Computed effects of mutations in an 83-residue minibinder against a C2H2-type domain-containing protein

The target was a C2H2-type domain-containing protein, and the binder was a minibinder built from three helices.

Target sequence: MKKVFCNLFGHHFSISKKVTQHIKEYKCIHCGKQVTTDVNGNLSTLTSELKDINATLEDIYQRRHRAEQQVA

Starting binder sequence, the first lead: SDSDDDDSAEIAAIKAEARDTTKEVKALADKNDGGGGDDDELRKAVRKLLKLWIKLTNPNGKLSDEEIDKLADKLVKDIFPDS

Backbone model:
Amino acid sequence: MKKVFCNLFGHHFSISKKVTQHIKEYKCIHCGKQVTTDVNGNLSTLTSELKDINATLEDIYQRRHRAEQQVA
Amino acid sequence: SDSDDDDSAEIAAIKAEARDTTKEVKALADKNDGGGGDDDELRKAVRKLLKLWIKLTNPNGKLSDEEIDKLADKLVKDIFPDS
Repeated sequence: MKKVFCNLFGHHFSISKKVTQHIKEYKCIHCGKQVTTDVNGNLSTLTSELKDINATLEDIYQRRHRAEQQVA
Repeated sequence: SDSDDDDSAEIAAIKAEARDTTKEVKALADKNDGGGGDDDELRKAVRKLLKLWIKLTNPNGKLSDEEIDKLADKLVKDIFPDS
């Protein structure tokens, strides 16, 4: 009921997670709908299977790029 | 004996493979943190996981196997840029 704002004005997605440079997750700031980058560069519904894949990809990305972010 | 499966059977197979591939990726990543891992094996496992990601985010199924391979190679470079 309190989420009808998105039906009238559309969703306002904000980044909730950077999985890789190319893959991100977003959450609507009004209703909380979660979406993720799809293969075409559009946004698609963030399913539980995609959450698991994204979490794994993020873990590998962070391990590899955290070392690069550390300046000696 | 059934040659006719509903559409959920193909999706269920992709989900199962993604679950197995996720386990493989995590095991290889842990091995690499131990200082003896083969980075090429991790890259291959991540590439396989990205192919499953492409299939799950492309509900039309219009991409050929060759197109999926090319997209997976592109996406894996975000994680493994020197390959």

All structures and all changes in binding described here were computed, not measured.

The first mutant, L75N/F80W, was predicted to bind about as tightly as the starting design, which remained the current lead. Binder L75, on helix 3, had rested against target H22; N75 only grazed H22 and I23. Binder F80, in the C-terminal loop, had lain against target I60 and R64, and W80 covered the same pair. Binder W53 also lost its hydrogen bond to target N54. The aromatic ring kept at position 80 may have helped to hold the modelled interaction steady.

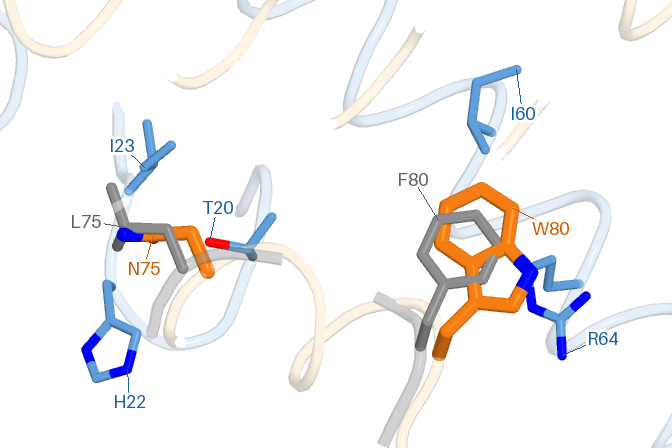
Close-up of F80W and L75N with target residues T20, H22, I23, I60 and R64; the old side chains are gray, the new ones orange and the target's residues blue. Only one of the repeated predictions is pictured each time, with dashes for its possible hydrogen bonds; some don't hold up in repeat predictions, and the text doesn't count them.

The D39Q/L50I/L56D/F80Y mutant left predicted affinity essentially unchanged, so the lead stayed as it was. On helix 2 of the binder, D39 had formed a salt bridge with target R64, which the uncharged Q39 could not form. I50 kept the contact of L50 with target L57, and D56 sat against target L50. In the loop, Y80 still touched R64 but no longer I60. Binder D78 gained a hydrogen bond to target T20, which may have offset some of the loss.

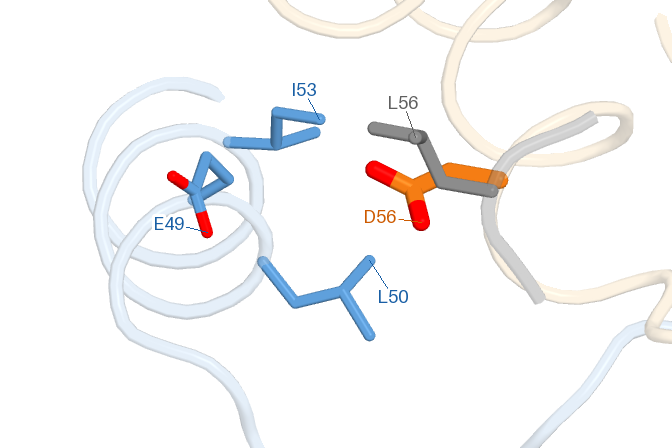
Close-up of L56D with target residues E49, L50 and I53.

For N58Q/L63M/D78N/D82A, the modelled interaction was neither clearly stronger nor clearly weaker, and the mutant was not carried forward. Two binder loop residues, N58 and L63, had lain against target V39; Q58 barely reached it and M63 made no lasting contact. On helix 3, N78 kept the backbone hydrogen bond of D78 to target H65 and added a hydrogen bond to H22. Position 82 touched nothing on the target before or after. The new polar contact at H22 possibly balanced the thinner packing on V39.

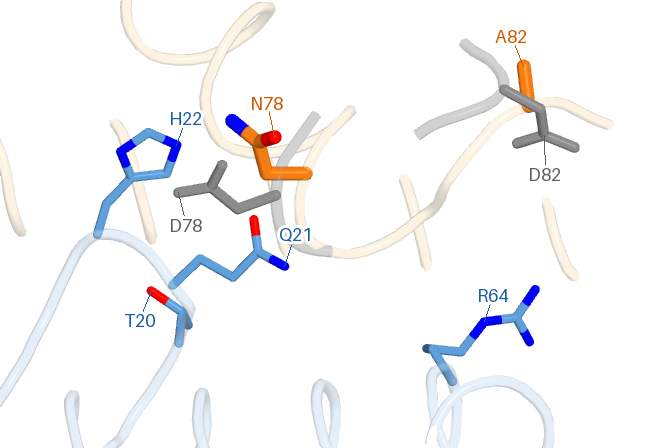
Close-up of D78N and D82A with target residues T20, Q21, H22 and R64.

The I54V/D78E mutant was also expected to match the lead in affinity, and the lead did not change. On helix 2, V54 held the contact of I54 with target V39, as might be expected of one small hydrophobic side chain replacing another. On helix 3, the longer E78 formed hydrogen bonds to target T20 and H22 and to the backbone of Q21 and H22. These additional bonds brought no clear predicted gain, and the contacts do not show why.

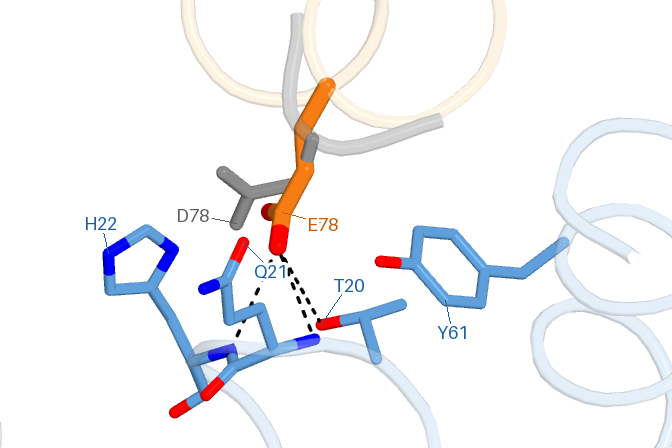
Close-up of D78E with target residues T20, Q21, H22 and Y61.

With K15N/L42V/L56M/L63F, predicted affinity again stayed level, and the current lead was kept. Binder K15, on helix 1, had formed a salt bridge with target E49; N15 still touched E49 but carried no charge to pair with it. On helix 2, V42 remained against target I60, while M56 settled on E49, L50 and I53, which L56 had only brushed. In the loop, F63 stayed on V39. The fuller hydrophobic contact of M56 may have made up for the lost charge pair.

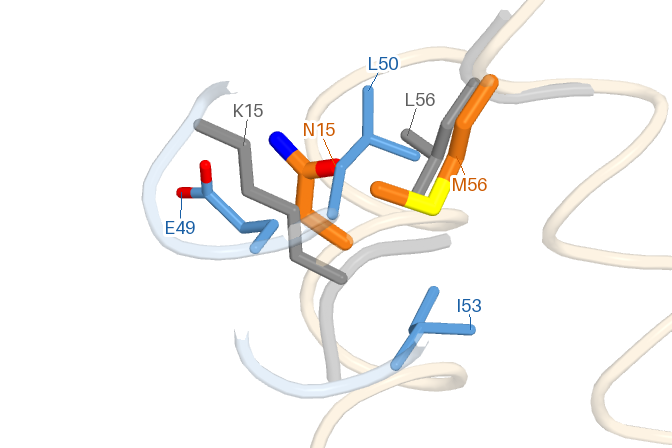
Close-up of L56M and K15N with target residues E49, L50 and I53.

The V25A/T57V mutant was predicted to bind about as well as the lead, which was retained. On helix 1, V25 had lain against target T56 and I60, and the smaller A25 scarcely met either. On helix 2, T57 had packed against target D38 and L50 and made a hydrogen bond to the backbone of V39. V57 kept the packing but, lacking a hydroxyl, lost that bond; its own backbone bonded to S44 instead. The retained packing may explain the small effect at position 57.

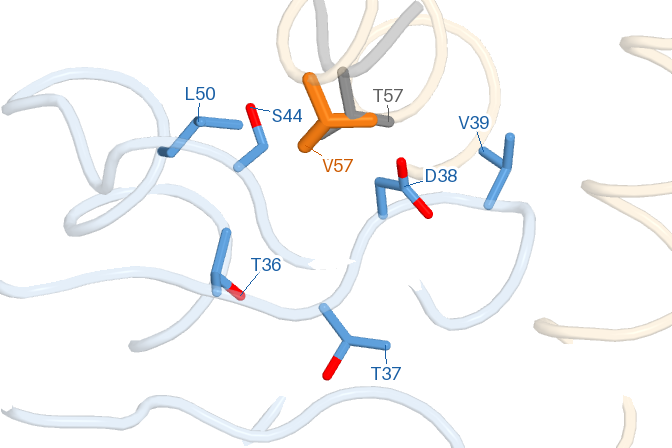
Close-up of T57V with target residues T36, T37, D38, V39, S44 and L50.

K15S/L71Q gave no clear change in predicted affinity either, and the lead stood. S15 lost the salt bridge of K15 with target E49 and hardly touched that residue. On helix 3, Q71 stayed against target V39 much as L71 had. Elsewhere, binder W53 gave up its contact with V39, while L75 gained one with I23. The contacts moved in both directions and do not single out a cause.

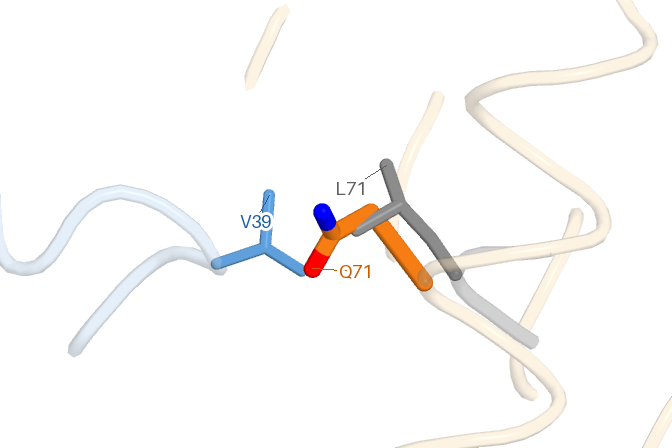
Close-up of L71Q with target residue V39.

The A18R/L49M mutant was modelled as binding no more and no less tightly than the lead, and it was set aside. A18, on helix 1, had made a small contact with target I53. R18 reached E49, D52 and I53 and formed a salt bridge with D52. On helix 2, M49 covered the same target residues as L49, namely I53, T56 and L57. The added charge pair may have been worth little because it lay where water can compete for it.

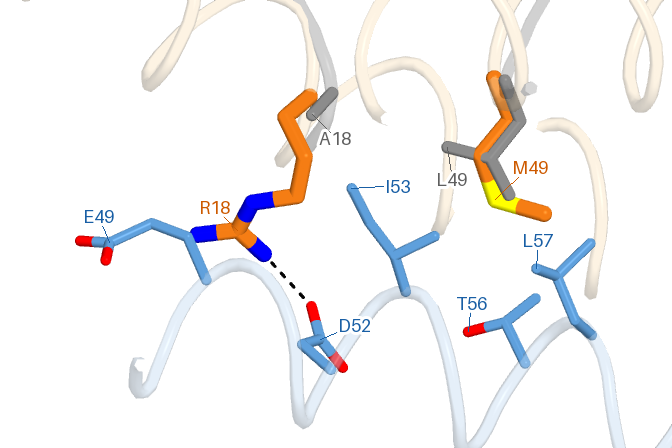
Close-up of L49M and A18R with target residues E49, D52, I53, T56 and L57.

The K26L/W53R/L71G/K74F mutant was predicted to bind more tightly, by a plain margin, and became the current lead. On helix 2, W53 had spread over target I23, T37, D38, V39 and I53 and bonded to N54. R53 kept only I23 and I53 of that packing, but formed hydrogen bonds to T36 and N54 and to the backbone of T37. On helix 1, L26 held the contact of K26 with target T56. On helix 3, F74 lay against H22, where K74 had made no lasting contact, and G71 mostly let go of V39. The polar reach of R53 and the new aromatic contact of F74 were plausible sources of the gain, but the four mutations came together and cannot be separated.

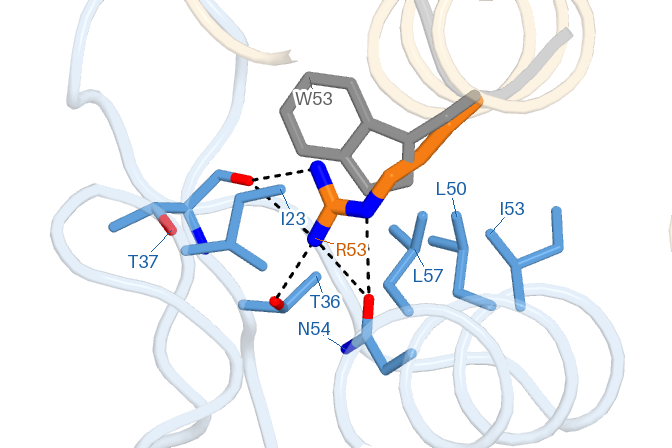
Close-up of W53R with target residues I23, T36, T37, L50, I53, N54 and L57.

With D39L/L42Y added to that lead, predicted affinity rose again, plainly, and the double mutant became the new lead. Both positions are on helix 2. D39 had paired with target R64, whereas L39 only skimmed it. L42 had made no lasting contact in the previous lead, and Y42 packed against target I60. Binder I79 also came to rest on R64. The larger aromatic side chain at position 42 may have supplied hydrophobic contact worth more than the salt bridge, although the two mutations were not tested apart.

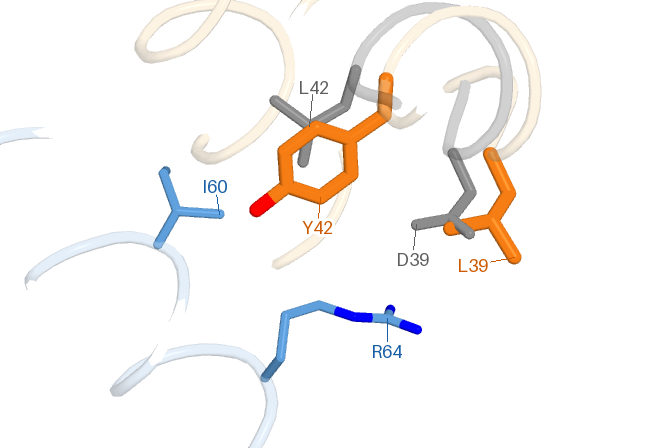
Close-up of L42Y and D39L with target residues I60 and R64.

The E17Q/I54G mutant was expected to bind about as tightly as the new lead, which was kept. Position 17, on helix 1, had no lasting contact with the target in either form. On helix 2, I54 had packed on target V39, and G54, with no side chain, barely met it. Binder L56 gained a contact with target L50. The contact of I54 with V39 may therefore have contributed little.

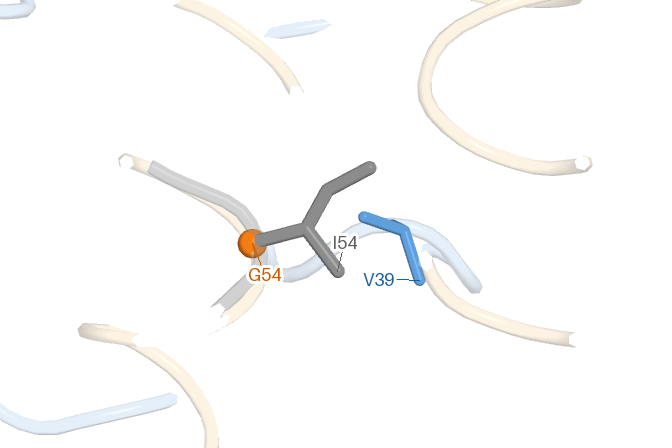
Close-up of I54G with target residue V39.

G36K/R43E left the modelled interaction at much the same strength, and the lead did not change. Position 36 is in the loop between helices 1 and 2, and position 43 is on helix 2. Neither touched the target before or after mutation, which probably explains the flat result. Binder Y42 did lose its contact with target I60 in this model, while V46 gained one there.

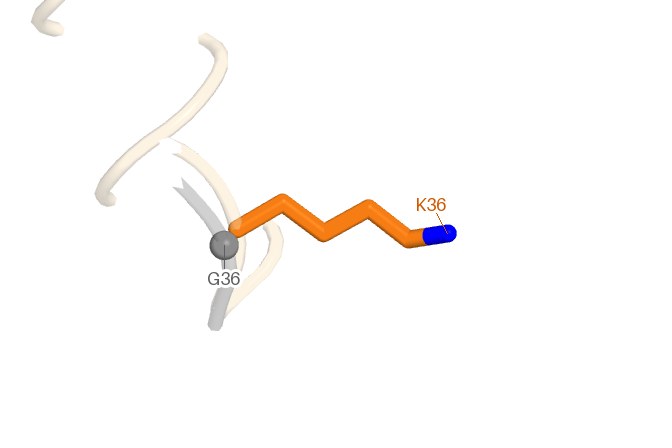
Close-up of G36K, with no target residue close enough to be drawn.

The L39E/Y42L/R53W/N60D mutant was predicted to bind more weakly, and the lead was retained. Its mutations returned positions 42 and 53, on helix 2, to their starting residues. E39 formed a salt bridge with target R64, but L42 lost the contact of Y42 with I60. W53 regained packing on T37 and D38 while giving up the hydrogen bonds of R53 to T36 and to the backbone of T37. D60, in a loop, touched nothing on the target. Losing the tyrosine contact and the arginine bonds may have outweighed the new charge pair, though the mutations were not isolated.

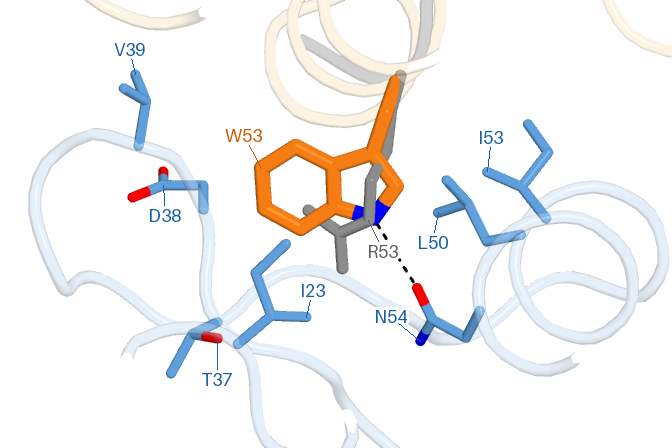
Close-up of R53W with target residues I23, T37, D38, V39, L50, I53 and N54.

T22I/G36K was predicted to be on a par with the lead, which stayed in place. On helix 1, T22 had rested against target T56; I22 kept that contact and added D52 and I53. K36 again stood clear of the target. The wider hydrophobic contact of I22 did not register as a gain, and the contacts offer no clear reason.

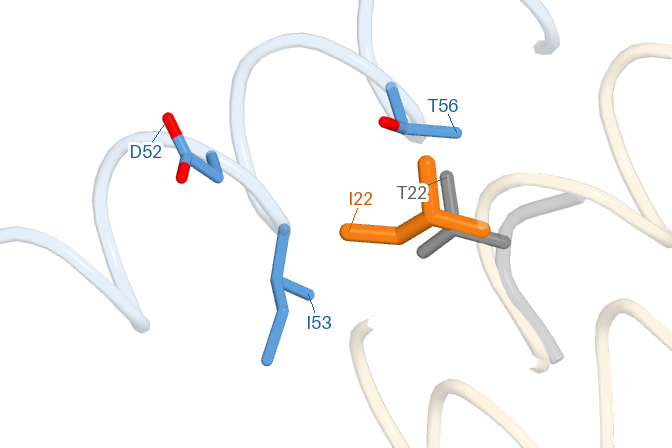
Close-up of T22I with target residues D52, I53 and T56.

For A18I/R19Q/L75D/D78E, predicted affinity fell, and the mutant was rejected. On helix 1, I18 stayed on target I53, but Q19 lost the salt bridge that R19 had made with E49. On helix 3, L75 had packed on I23 and V39, and D75 kept only I23. E78 retained the hydrogen bonds of D78 to T20 and H22 and added others. Putting a charged side chain at position 75, beside hydrophobic target residues, was a likely contributor, but the loss cannot be assigned to one mutation.

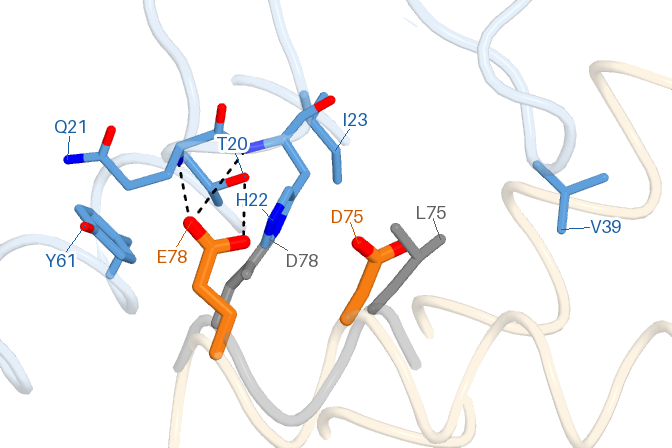
Close-up of D78E and L75D with target residues T20, Q21, H22, I23, V39 and Y61.

The D33E/R53Q/I79V/F80I mutant was predicted to bind far more weakly, and the lead was unchanged. On helix 1, E33 kept the salt bridge of D33 with target R63 and added one with R66. On helix 2, Q53 held its bond to N54 but lost those of R53 to T36 and to the backbone of T37, as well as the contact with I23. On helix 3, V79 no longer reached R64, and in the loop I80 only grazed it. The combined loss of contact at positions 53, 79 and 80 fits the large drop, without showing which mattered most.

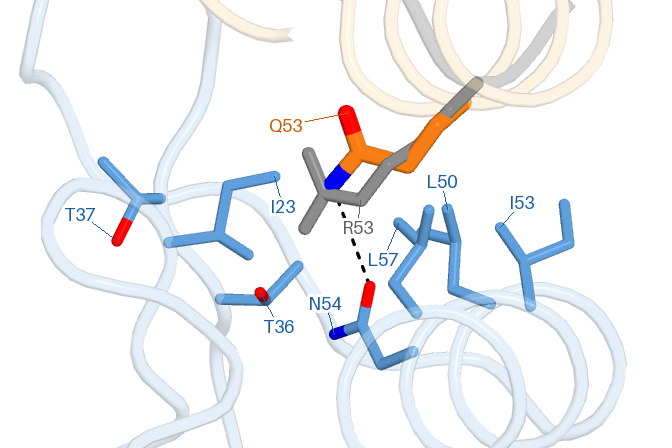
Close-up of R53Q with target residues I23, T36, T37, L50, I53, N54 and L57.

A27R/N32F produced no clear shift in predicted affinity, and the lead was carried on. Both positions are on helix 1. Position 27 had no lasting contact with the target in either form, and F32, like N32, merely brushed R64. With so little of either side chain at the interface, a small effect was unsurprising.

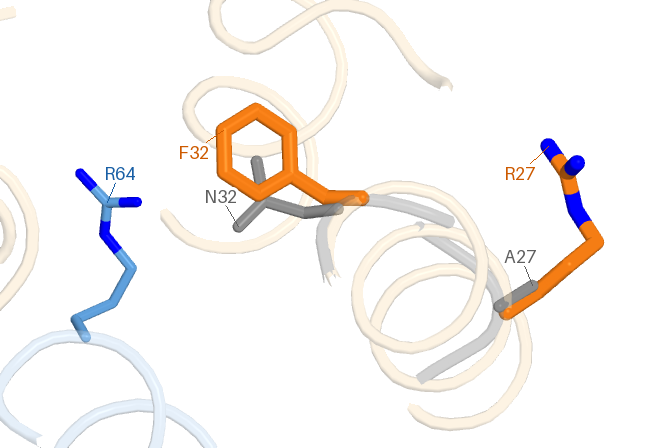
Close-up of N32F and A27R with target residue R64.

The L39M/I54Q mutant was expected to have reduced affinity, and it did not replace the lead. Both positions are on helix 2. M39 packed on target R64 more fully than L39 had, and Q54 stayed against V39 as I54 had. The listed contacts thus suggest no loss, and they do not explain the result.

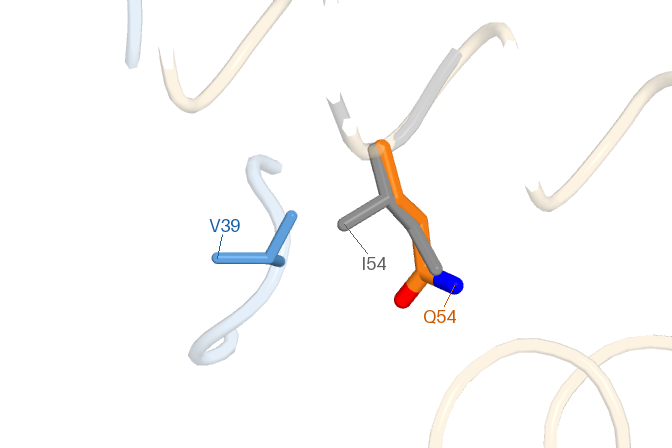
Close-up of I54Q with target residue V39.

The best design overall was therefore the starting binder carrying K26L/D39L/L42Y/W53R/L71G/K74F, with a predicted affinity far above that of the start.

Final binder sequence: SDSDDDDSAEIAAIKAEARDTTKEVLALADKNDGGGGDLDEYRKAVRKLLKLRIKLTNPNGKLSDEEIDKGADFLVKDIFPDS

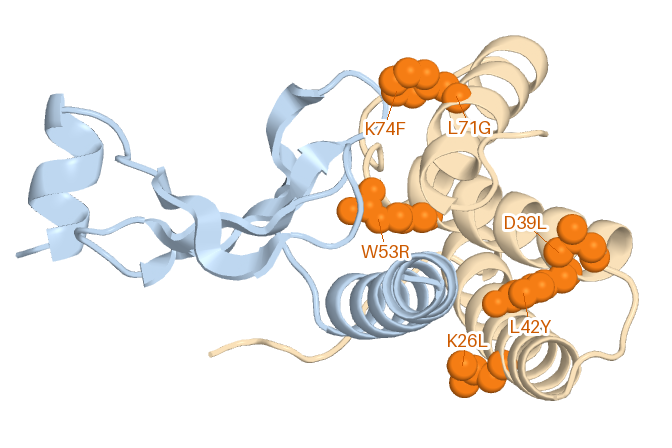
The whole final complex, with the target pale blue, the binder pale orange and the side chains that differ from the start shown as orange spheres.

Taken together, the predictions favored a binder that met this target with a hydrophobic face edged by well-placed polar groups. On helix 2, L49 and L50 covered target I53, T56 and L57, and similar hydrophobic side chains served there equally well. Position 42 appeared to suit a tyrosine against I60, and position 53 an arginine that could bond to T36, N54 and the backbone of T37. Both mutants that replaced R53 were predicted to be weaker, though always alongside other changes. At position 39, leucine was part of the best design, while glutamate and methionine appeared only in weaker mutants; a salt bridge with R64 was no guarantee of a gain.

On helix 3, the predictions favored F74 against H22, a hydrophobic residue at position 75 near I23 and V39, and an acidic or amide side chain at 78 for hydrogen bonds to H22. I79 and an aromatic residue at 80 were best kept near I60 and R64, since the mutant that changed both, along with D33 and R53, fell furthest. On helix 1, D30 and D33 paired with R63, and R19 with E49, whereas the charge of K15 seemed dispensable in the starting design.

The main things to avoid were a charge at position 75, the loss of R53, and mutations at 79 and 80 that give up contact, with the caution that each was seen only in combination. Changes at positions facing away from the target, such as 17, 27, 36 and 43, were predicted to matter little.